Scientist: The target is a bacterial hydrogenase formation chaperone of the HypC/HybG/HupF family: MCLAIPAKVISVEGKLATVELAGTRAQARLDALGEEVRAGDWLLIHTGFAIRRLDPQDAQETLKLFDELFSSLEREDAG

The starting binder is an antibody Fv: VH: QVQLQQWGAGLLKPSETLSLTCGVYGESRGLYRYSWVRQPPGKRLEWIGEISRSGSTLYHPSLKSRVTISLDMSKNQFSLNLTSVTAADTAVYFCARGGWFVTFGFDPWGQGTLVTVSS VL: DIQMTQSPSFVSASVGDRVTITCRASQGIGYSLAWYQQKPGKAPKLVIYAASNLQSGVPSRFSGSGSGTEFTLTISSLQPEDFATYYCQHELDGYSFGQGTKLEIK

Co-folded model of the target and the binder:
Amino acid sequence: MCLAIPAKVISVEGKLATVELAGTRAQARLDALGEEVRAGDWLLIHTGFAIRRLDPQDAQETLKLFDELFSSLEREDAG
Amino acid sequence: QVQLQQWGAGLLKPSETLSLTCGVYGESRGLYRYSWVRQPPGKRLEWIGEISRSGSTLYHPSLKSRVTISLDMSKNQFSLNLTSVTAADTAVYFCARGGWFVTFGFDPWGQGTLVTVSS
Amino acid sequence: DIQMTQSPSFVSASVGDRVTITCRASQGIGYSLAWYQQKPGKAPKLVIYAASNLQSGVPSRFSGSGSGTEFTLTISSLQPEDFATYYCQHELDGYSFGQGTKLEIK
Repeated sequence: MCLAIPAKVISVEGKLATVELAGTRAQARLDALGEEVRAGDWLLIHTGFAIRRLDPQDAQETLKLFDELFSSLEREDAG
Repeated sequence: QVQLQQWGAGLLKPSETLSLTCGVYGESRGLYRYSWVRQPPGKRLEWIGEISRSGSTLYHPSLKSRVTISLDMSKNQFSLNLTSVTAADTAVYFCARGGWFVTFGFDPWGQGTLVTVSS
Repeated sequence: DIQMTQSPSFVSASVGDRVTITCRASQGIGYSLAWYQQKPGKAPKLVIYAASNLQSGVPSRFSGSGSGTEFTLTISSLQPEDFATYYCQHELDGYSFGQGTKLEIK
């Protein structure tokens, strides 16, 4: 499954963001976004690129859906 | 509902190792992170570190050299070891559960264990 | 390192009052903020997560707002069980707690 993964912006320097992605630090390129990104924003990351900034109003629901998806996949594997 | 219960020795002498264990009870099979947090008497809460279900750890920089957090998947337990304790490590120690994505706060918390370091 | 500063440090209030507690972060943290209630001798209880989301089982008189560097917790009509110490906490990079706001009966 090719899934865009939520990542939290830790810091921004030019067109490059340092993000926390599933418990690890990673770099994400901001070149495809037309909007400013700040620390604490949530981005959807695909292949090292930010493809969308999550709307603050909907961010929690998006994160809950991903959390449930990963939890569901773990339960299916375990039994 | 998910519950955390913790245990371990509460009275230590300087230079000893603090060792606490937290058991996770209930429906807690999701992708959670488990933390230890302490509160010195009359002071603010201080985060110590966390462990994910994959075994990945992250520790507060000021404690990193003395802290080990471990996970026992077969018993659904995680533990805290803090070496070379001093009076400054006297605090109530709590275990707490956080979500996989760091945005859900800590819920639930263990009941707390008072740890006193005396000489 | 992100410092969290609460104000006021102490509130004296009566049952039925509206109480507002403020938390300020030393840098922008988006919505990565939680509020906790702690009574003496007890573990903290999560009240608000992600700045404004009410935790399940928490009365609706509690609300949170803010983003970036400035955040508030509001209790719309104070009840006897609300007298406690309240802490804010960021979740941006690691975790840090505010120094607390003690809410006491007038």

Where do they meet?

Colleague: The heavy chain, HC, covers a hydrophobic patch around target Leu63, Phe66 and Phe70, while the light chain, LC, meets the strand carrying target Lys8 and Ile10. Numbering is sequential along each chain. Every effect rests on a prediction of the interface, so structures and outcomes are computed, not measured. Each mutant is compared with the best design so far, the reference.

Scientist: Does the mutant with HC R33L and HC F104Y gain or lose affinity?

Colleague: It loses much of its predicted affinity. In the reference, HC Arg33 forms a salt bridge with target Glu20, and HC Phe104 rests against target Leu63. Leucine removes the charge and tyrosine adds a hydroxyl, but the mutant cannot be placed reliably, and either could be responsible.

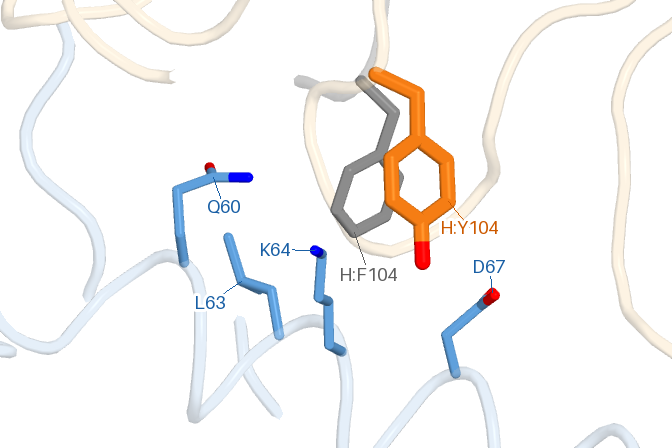
HC F104Y is overlaid on the earlier pose near target Leu63 and Asp67, with the old side chain gray, the new one orange and target residues blue. Only one of the repeated predictions is pictured each time, with dashes for its possible hydrogen bonds; the text follows the consensus of the predictions, so the two can differ.

Scientist: With HC F104Q and LC L92D, is the complex more or less stable?

Colleague: Far less stable, as modelled, with no dependable arrangement. Both replacements make a hydrophobic contact polar: HC Phe104 against target Leu63, and LC Leu92 against target Ala39. Their effects cannot be separated here.

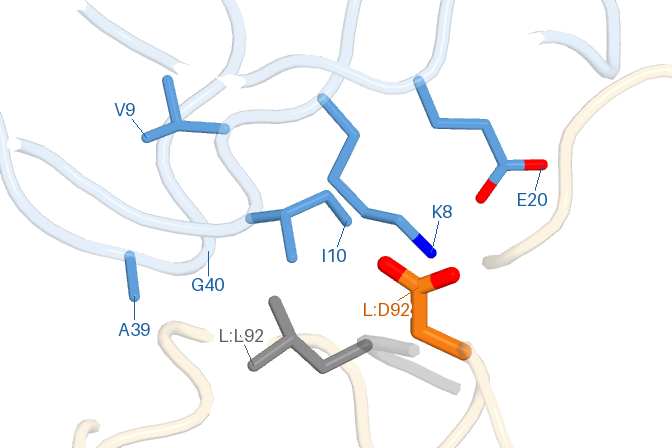
LC L92D is overlaid on the earlier pose near target Lys8 and Ala39.

Scientist: What does HC L31F do to binding?

Colleague: It enhances predicted binding, and this mutant becomes the reference. HC Leu31, in CDR-H1, touches target Phe70, whereas the phenylalanine makes no consistent contact in this prediction. The contacts therefore don't explain the gain.

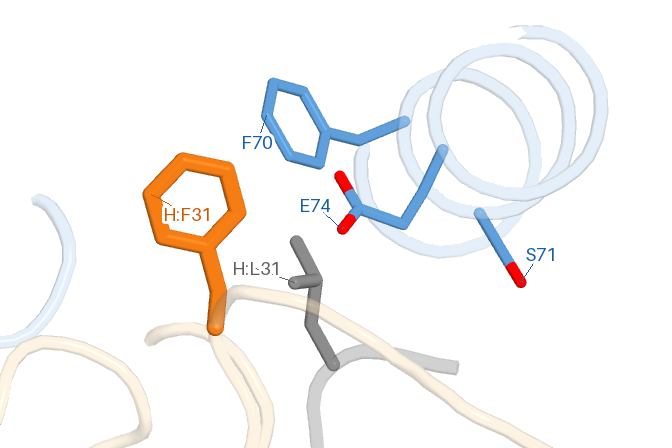
HC L31F is shown with target Phe70, Ser71 and Glu74.

Scientist: If the reference acquires HC G99K and HC V102G, which way does binding move?

Colleague: Upward, by prediction, and both CDR-H3 replacements carry forward. HC Gly99 has no steady partner, but lysine forms a salt bridge with target Asp67. HC Val102 lies against target Trp42 and Leu63, while glycine only grazes target Lys8. Neighbouring contacts shift, with HC Thr103 taking over from HC Phe104 at target Trp42. The new charge pair, added loop flexibility or both may help.

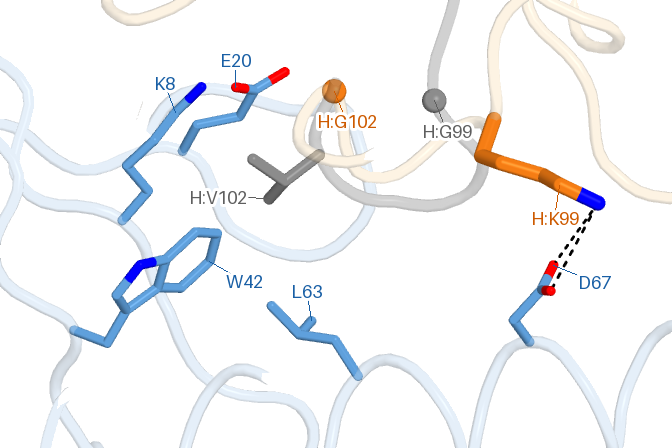
HC G99K and HC V102G are shown with target Lys8, Trp42, Leu63 and Asp67.

Scientist: Does LC D93R give better or poorer affinity than the reference?

Colleague: Much poorer predicted affinity. LC Asp93, in CDR-L3, touches target Ile10 and pairs with target Arg25. The mutant has no trustworthy placement, plausibly because arginine removes that attraction and sets two positive charges together.

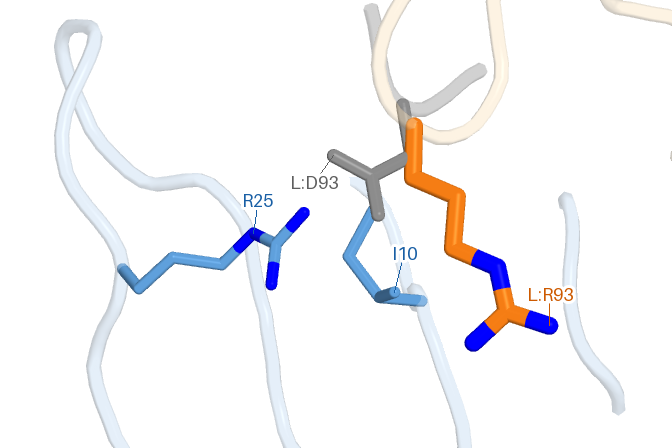
LC D93R is shown with target Ile10 and Arg25.

Scientist: Should HC F31I with HC R33Y be adopted or avoided?

Colleague: Avoided, since computed binding drops sharply. HC Phe31 touches target Phe70 in the current reference, as does isoleucine. HC Tyr33 loses the salt bridge to target Glu20 and just brushes target Gly23. HC Phe101 also sheds packing, though it gains a backbone hydrogen bond to target Lys8. The missing bridge is a suspect, but this pair doesn't isolate it.

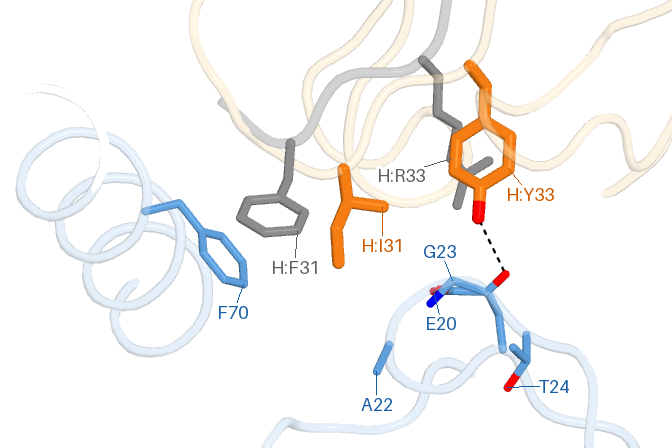
HC F31I and HC R33Y are shown with target Glu20, Gly23 and Phe70.

Scientist: Does the LC L92E mutant gain or lose affinity?

Colleague: It is predicted to lose a great deal. LC Leu92 contacts target Ala39 and makes a backbone hydrogen bond to target Lys8; with glutamate, no reliable complex emerges. Despite that nearby lysine, the spot seems to suit leucine's hydrophobic shape better than an acid, consistent with the earlier aspartate mutant.

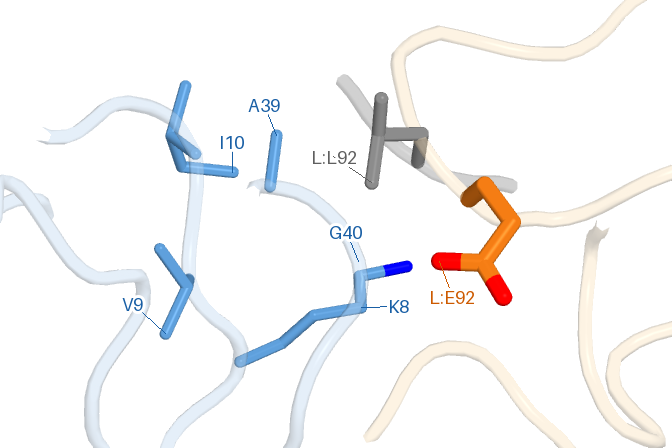
LC L92E is shown with target Lys8, Ile10 and Ala39.

Scientist: Would LC A50Q make the complex more or less stable?

Colleague: Less stable in the prediction. Both alanine and glutamine at this CDR-L2 position touch target Gln60, but HC Phe101 loses contact with target Ile5, Phe66 and Phe70. The longer side chain may shift how the antibody sits.

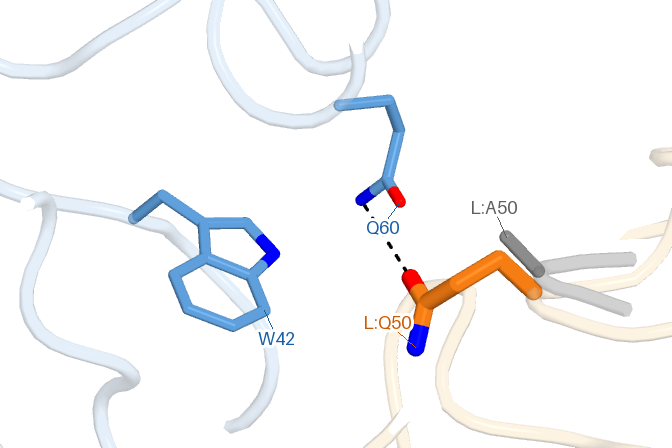
LC A50Q is shown with target Trp42 and Gln60.

Scientist: How does HC R33N affect binding?

Colleague: It severely impairs modelled binding. Short, neutral asparagine gives up the salt bridge to target Glu20 and finds no lasting partner, while HC Phe101 loses target Ile5. This lone replacement suggests that arginine's reach and charge matter, which fits the leucine and tyrosine mutants too.

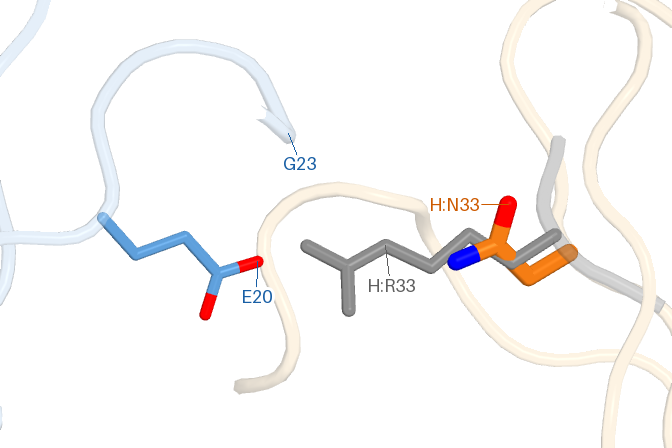
HC R33N is shown with target Glu20 and Gly23.

Scientist: Suppose the reference acquires LC A50P. Where does binding go?

Colleague: Steeply downward, the prediction says. LC Ala50 sits against target Gln60, while the proline mutant's placement is uncertain. Proline restricts the backbone and may distort the loop. Taken with glutamine, it suggests a preference for a small residue that imposes little strain.

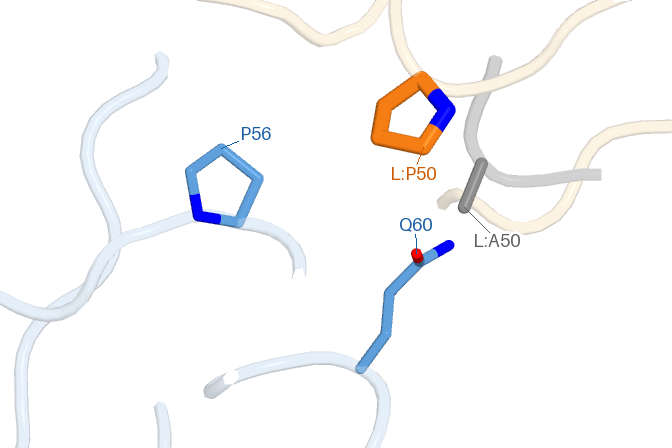
LC A50P is shown with target Pro56 and Gln60.

Scientist: Is affinity better or poorer with LC S32G?

Colleague: Poorer, as computed. LC Ser32, in CDR-L1, only skims target Lys8. Glycine loses that touch, and HC Phe101 leaves target Ile5. Such small changes explain little, though glycine might loosen the loop.

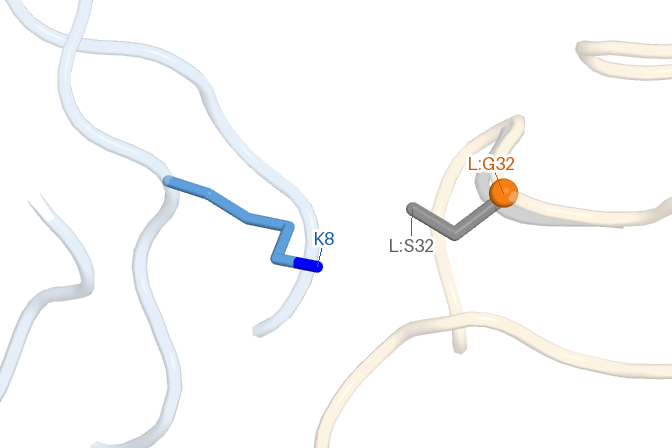
LC S32G is shown with target Lys8.

Scientist: Is HC T103E with LC D93Y something to adopt or avoid?

Colleague: Avoid it, as expected binding falls a long way and no convincing arrangement appears. HC Thr103 touches target Trp42 and hydrogen-bonds to target Gln60, a setting that may not suit glutamate. LC Tyr93, like the earlier arginine, cannot form the salt bridge to target Arg25. Either replacement could account for the drop.

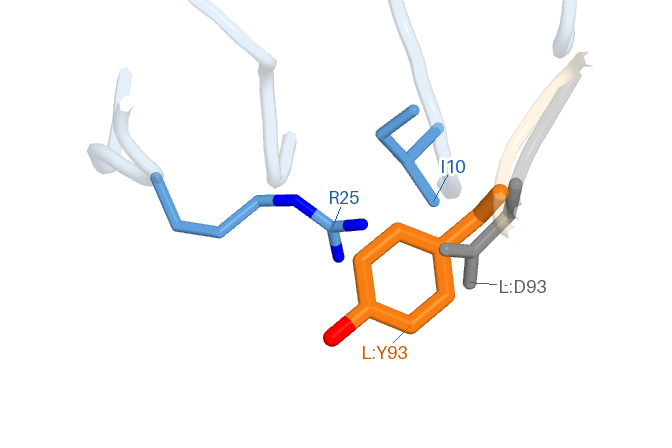
LC D93Y is overlaid on the earlier pose near target Ile10 and Arg25.

Scientist: Does the HC R29Y mutant gain or lose affinity?

Colleague: Neither; predicted affinity is about the same, so the reference keeps arginine. HC Arg29 lightly touches target Glu74 and Arg75. Tyrosine lies against both and target Ser71, but HC Phe101 loses target Phe70, perhaps offsetting the added packing.

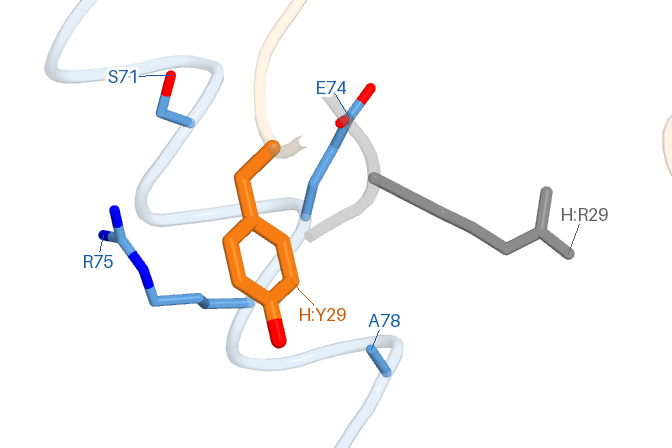
HC R29Y is shown near target Ser71, Glu74 and Arg75, with the old binder overlaid on the new pose.

Scientist: With LC Y31F, is the complex... actually, take HC F101Y with LC L92Y instead: more or less stable?

Colleague: That pair is predicted to be much less stable, with no reliable placement. HC Phe101 nestles among target Ile5, Leu63, Phe66, Asp67 and Phe70, a mostly hydrophobic patch where a hydroxyl may be costly to bury. Tyrosine may also fit poorly where LC Leu92 meets target Ala39. Neither can be singled out.

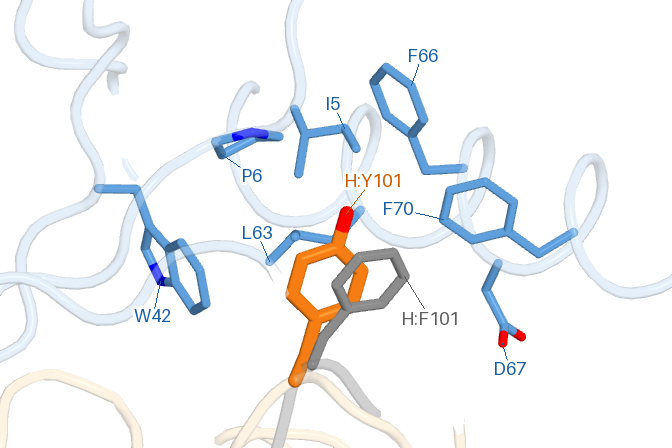
HC F101Y is shown with target Ile5, Leu63, Phe66 and Phe70.

Scientist: What does LC Y31F do to binding?

Colleague: It enhances predicted binding and is kept. LC Tyr31 touches target Pro56, while phenylalanine also reaches target Trp42, Ala59, Gln60 and Leu63. Removing the hydroxyl probably lets the ring settle onto this largely nonpolar surface. HC Phe101 trades target Ile5 and Asp67 for Pro6 and Trp42, HC Gly102 gains a backbone hydrogen bond to target Glu20, and HC Thr103 loses its bond to target Gln60.

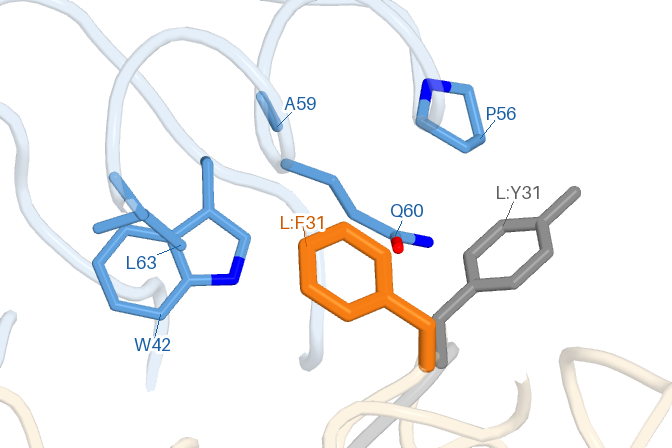
LC Y31F is shown with target Trp42, Pro56, Ala59, Gln60 and Leu63.

Scientist: Which design is best overall?

Colleague: The one carrying HC L31F, HC G99K, HC V102G and LC Y31F. Its predicted binding is far better than the start's, with moderate confidence in the modelled interface. Its sequence is: VH: QVQLQQWGAGLLKPSETLSLTCGVYGESRGFYRYSWVRQPPGKRLEWIGEISRSGSTLYHPSLKSRVTISLDMSKNQFSLNLTSVTAADTAVYFCARGKWFGTFGFDPWGQGTLVTVSS VL: DIQMTQSPSFVSASVGDRVTITCRASQGIGFSLAWYQQKPGKAPKLVIYAASNLQSGVPSRFSGSGSGTEFTLTISSLQPEDFATYYCQHELDGYSFGQGTKLEIK

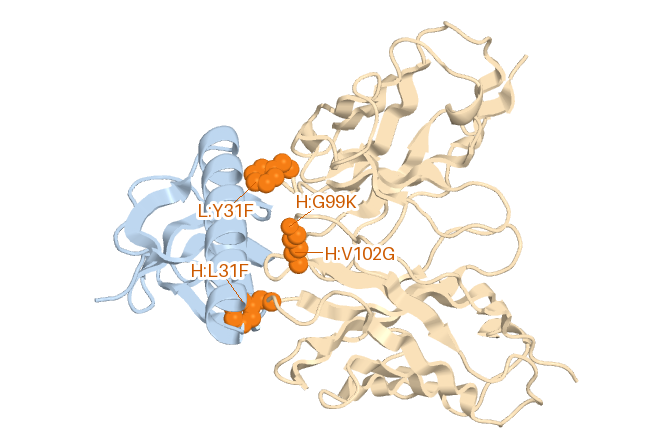
The whole final complex shows the target in pale blue and the binder in pale orange, with side chains that differ from the start as orange spheres.

Scientist: What does this target want from a binder?

Colleague: The predictions favor aromatic packing flanked by complementary charges. LC Phe31 and HC Phe101 cover target Trp42 and Leu63, HC Phe104 also meets Leu63, and HC Phe31 and Trp100 cover target Phe70. HC Arg33 pairs with target Glu20, and LC Asp93 with target Arg25. HC Lys99 pairs with target Asp67, though its benefit is seen only together with HC Gly102. The predictions also favor keeping hydrophobic LC Leu92, small LC Ala50 and LC Ser32. They argue against breaking those salt bridges, putting bulk or proline at LC position 50, and adding charge or hydroxyls to the central hydrophobic contacts.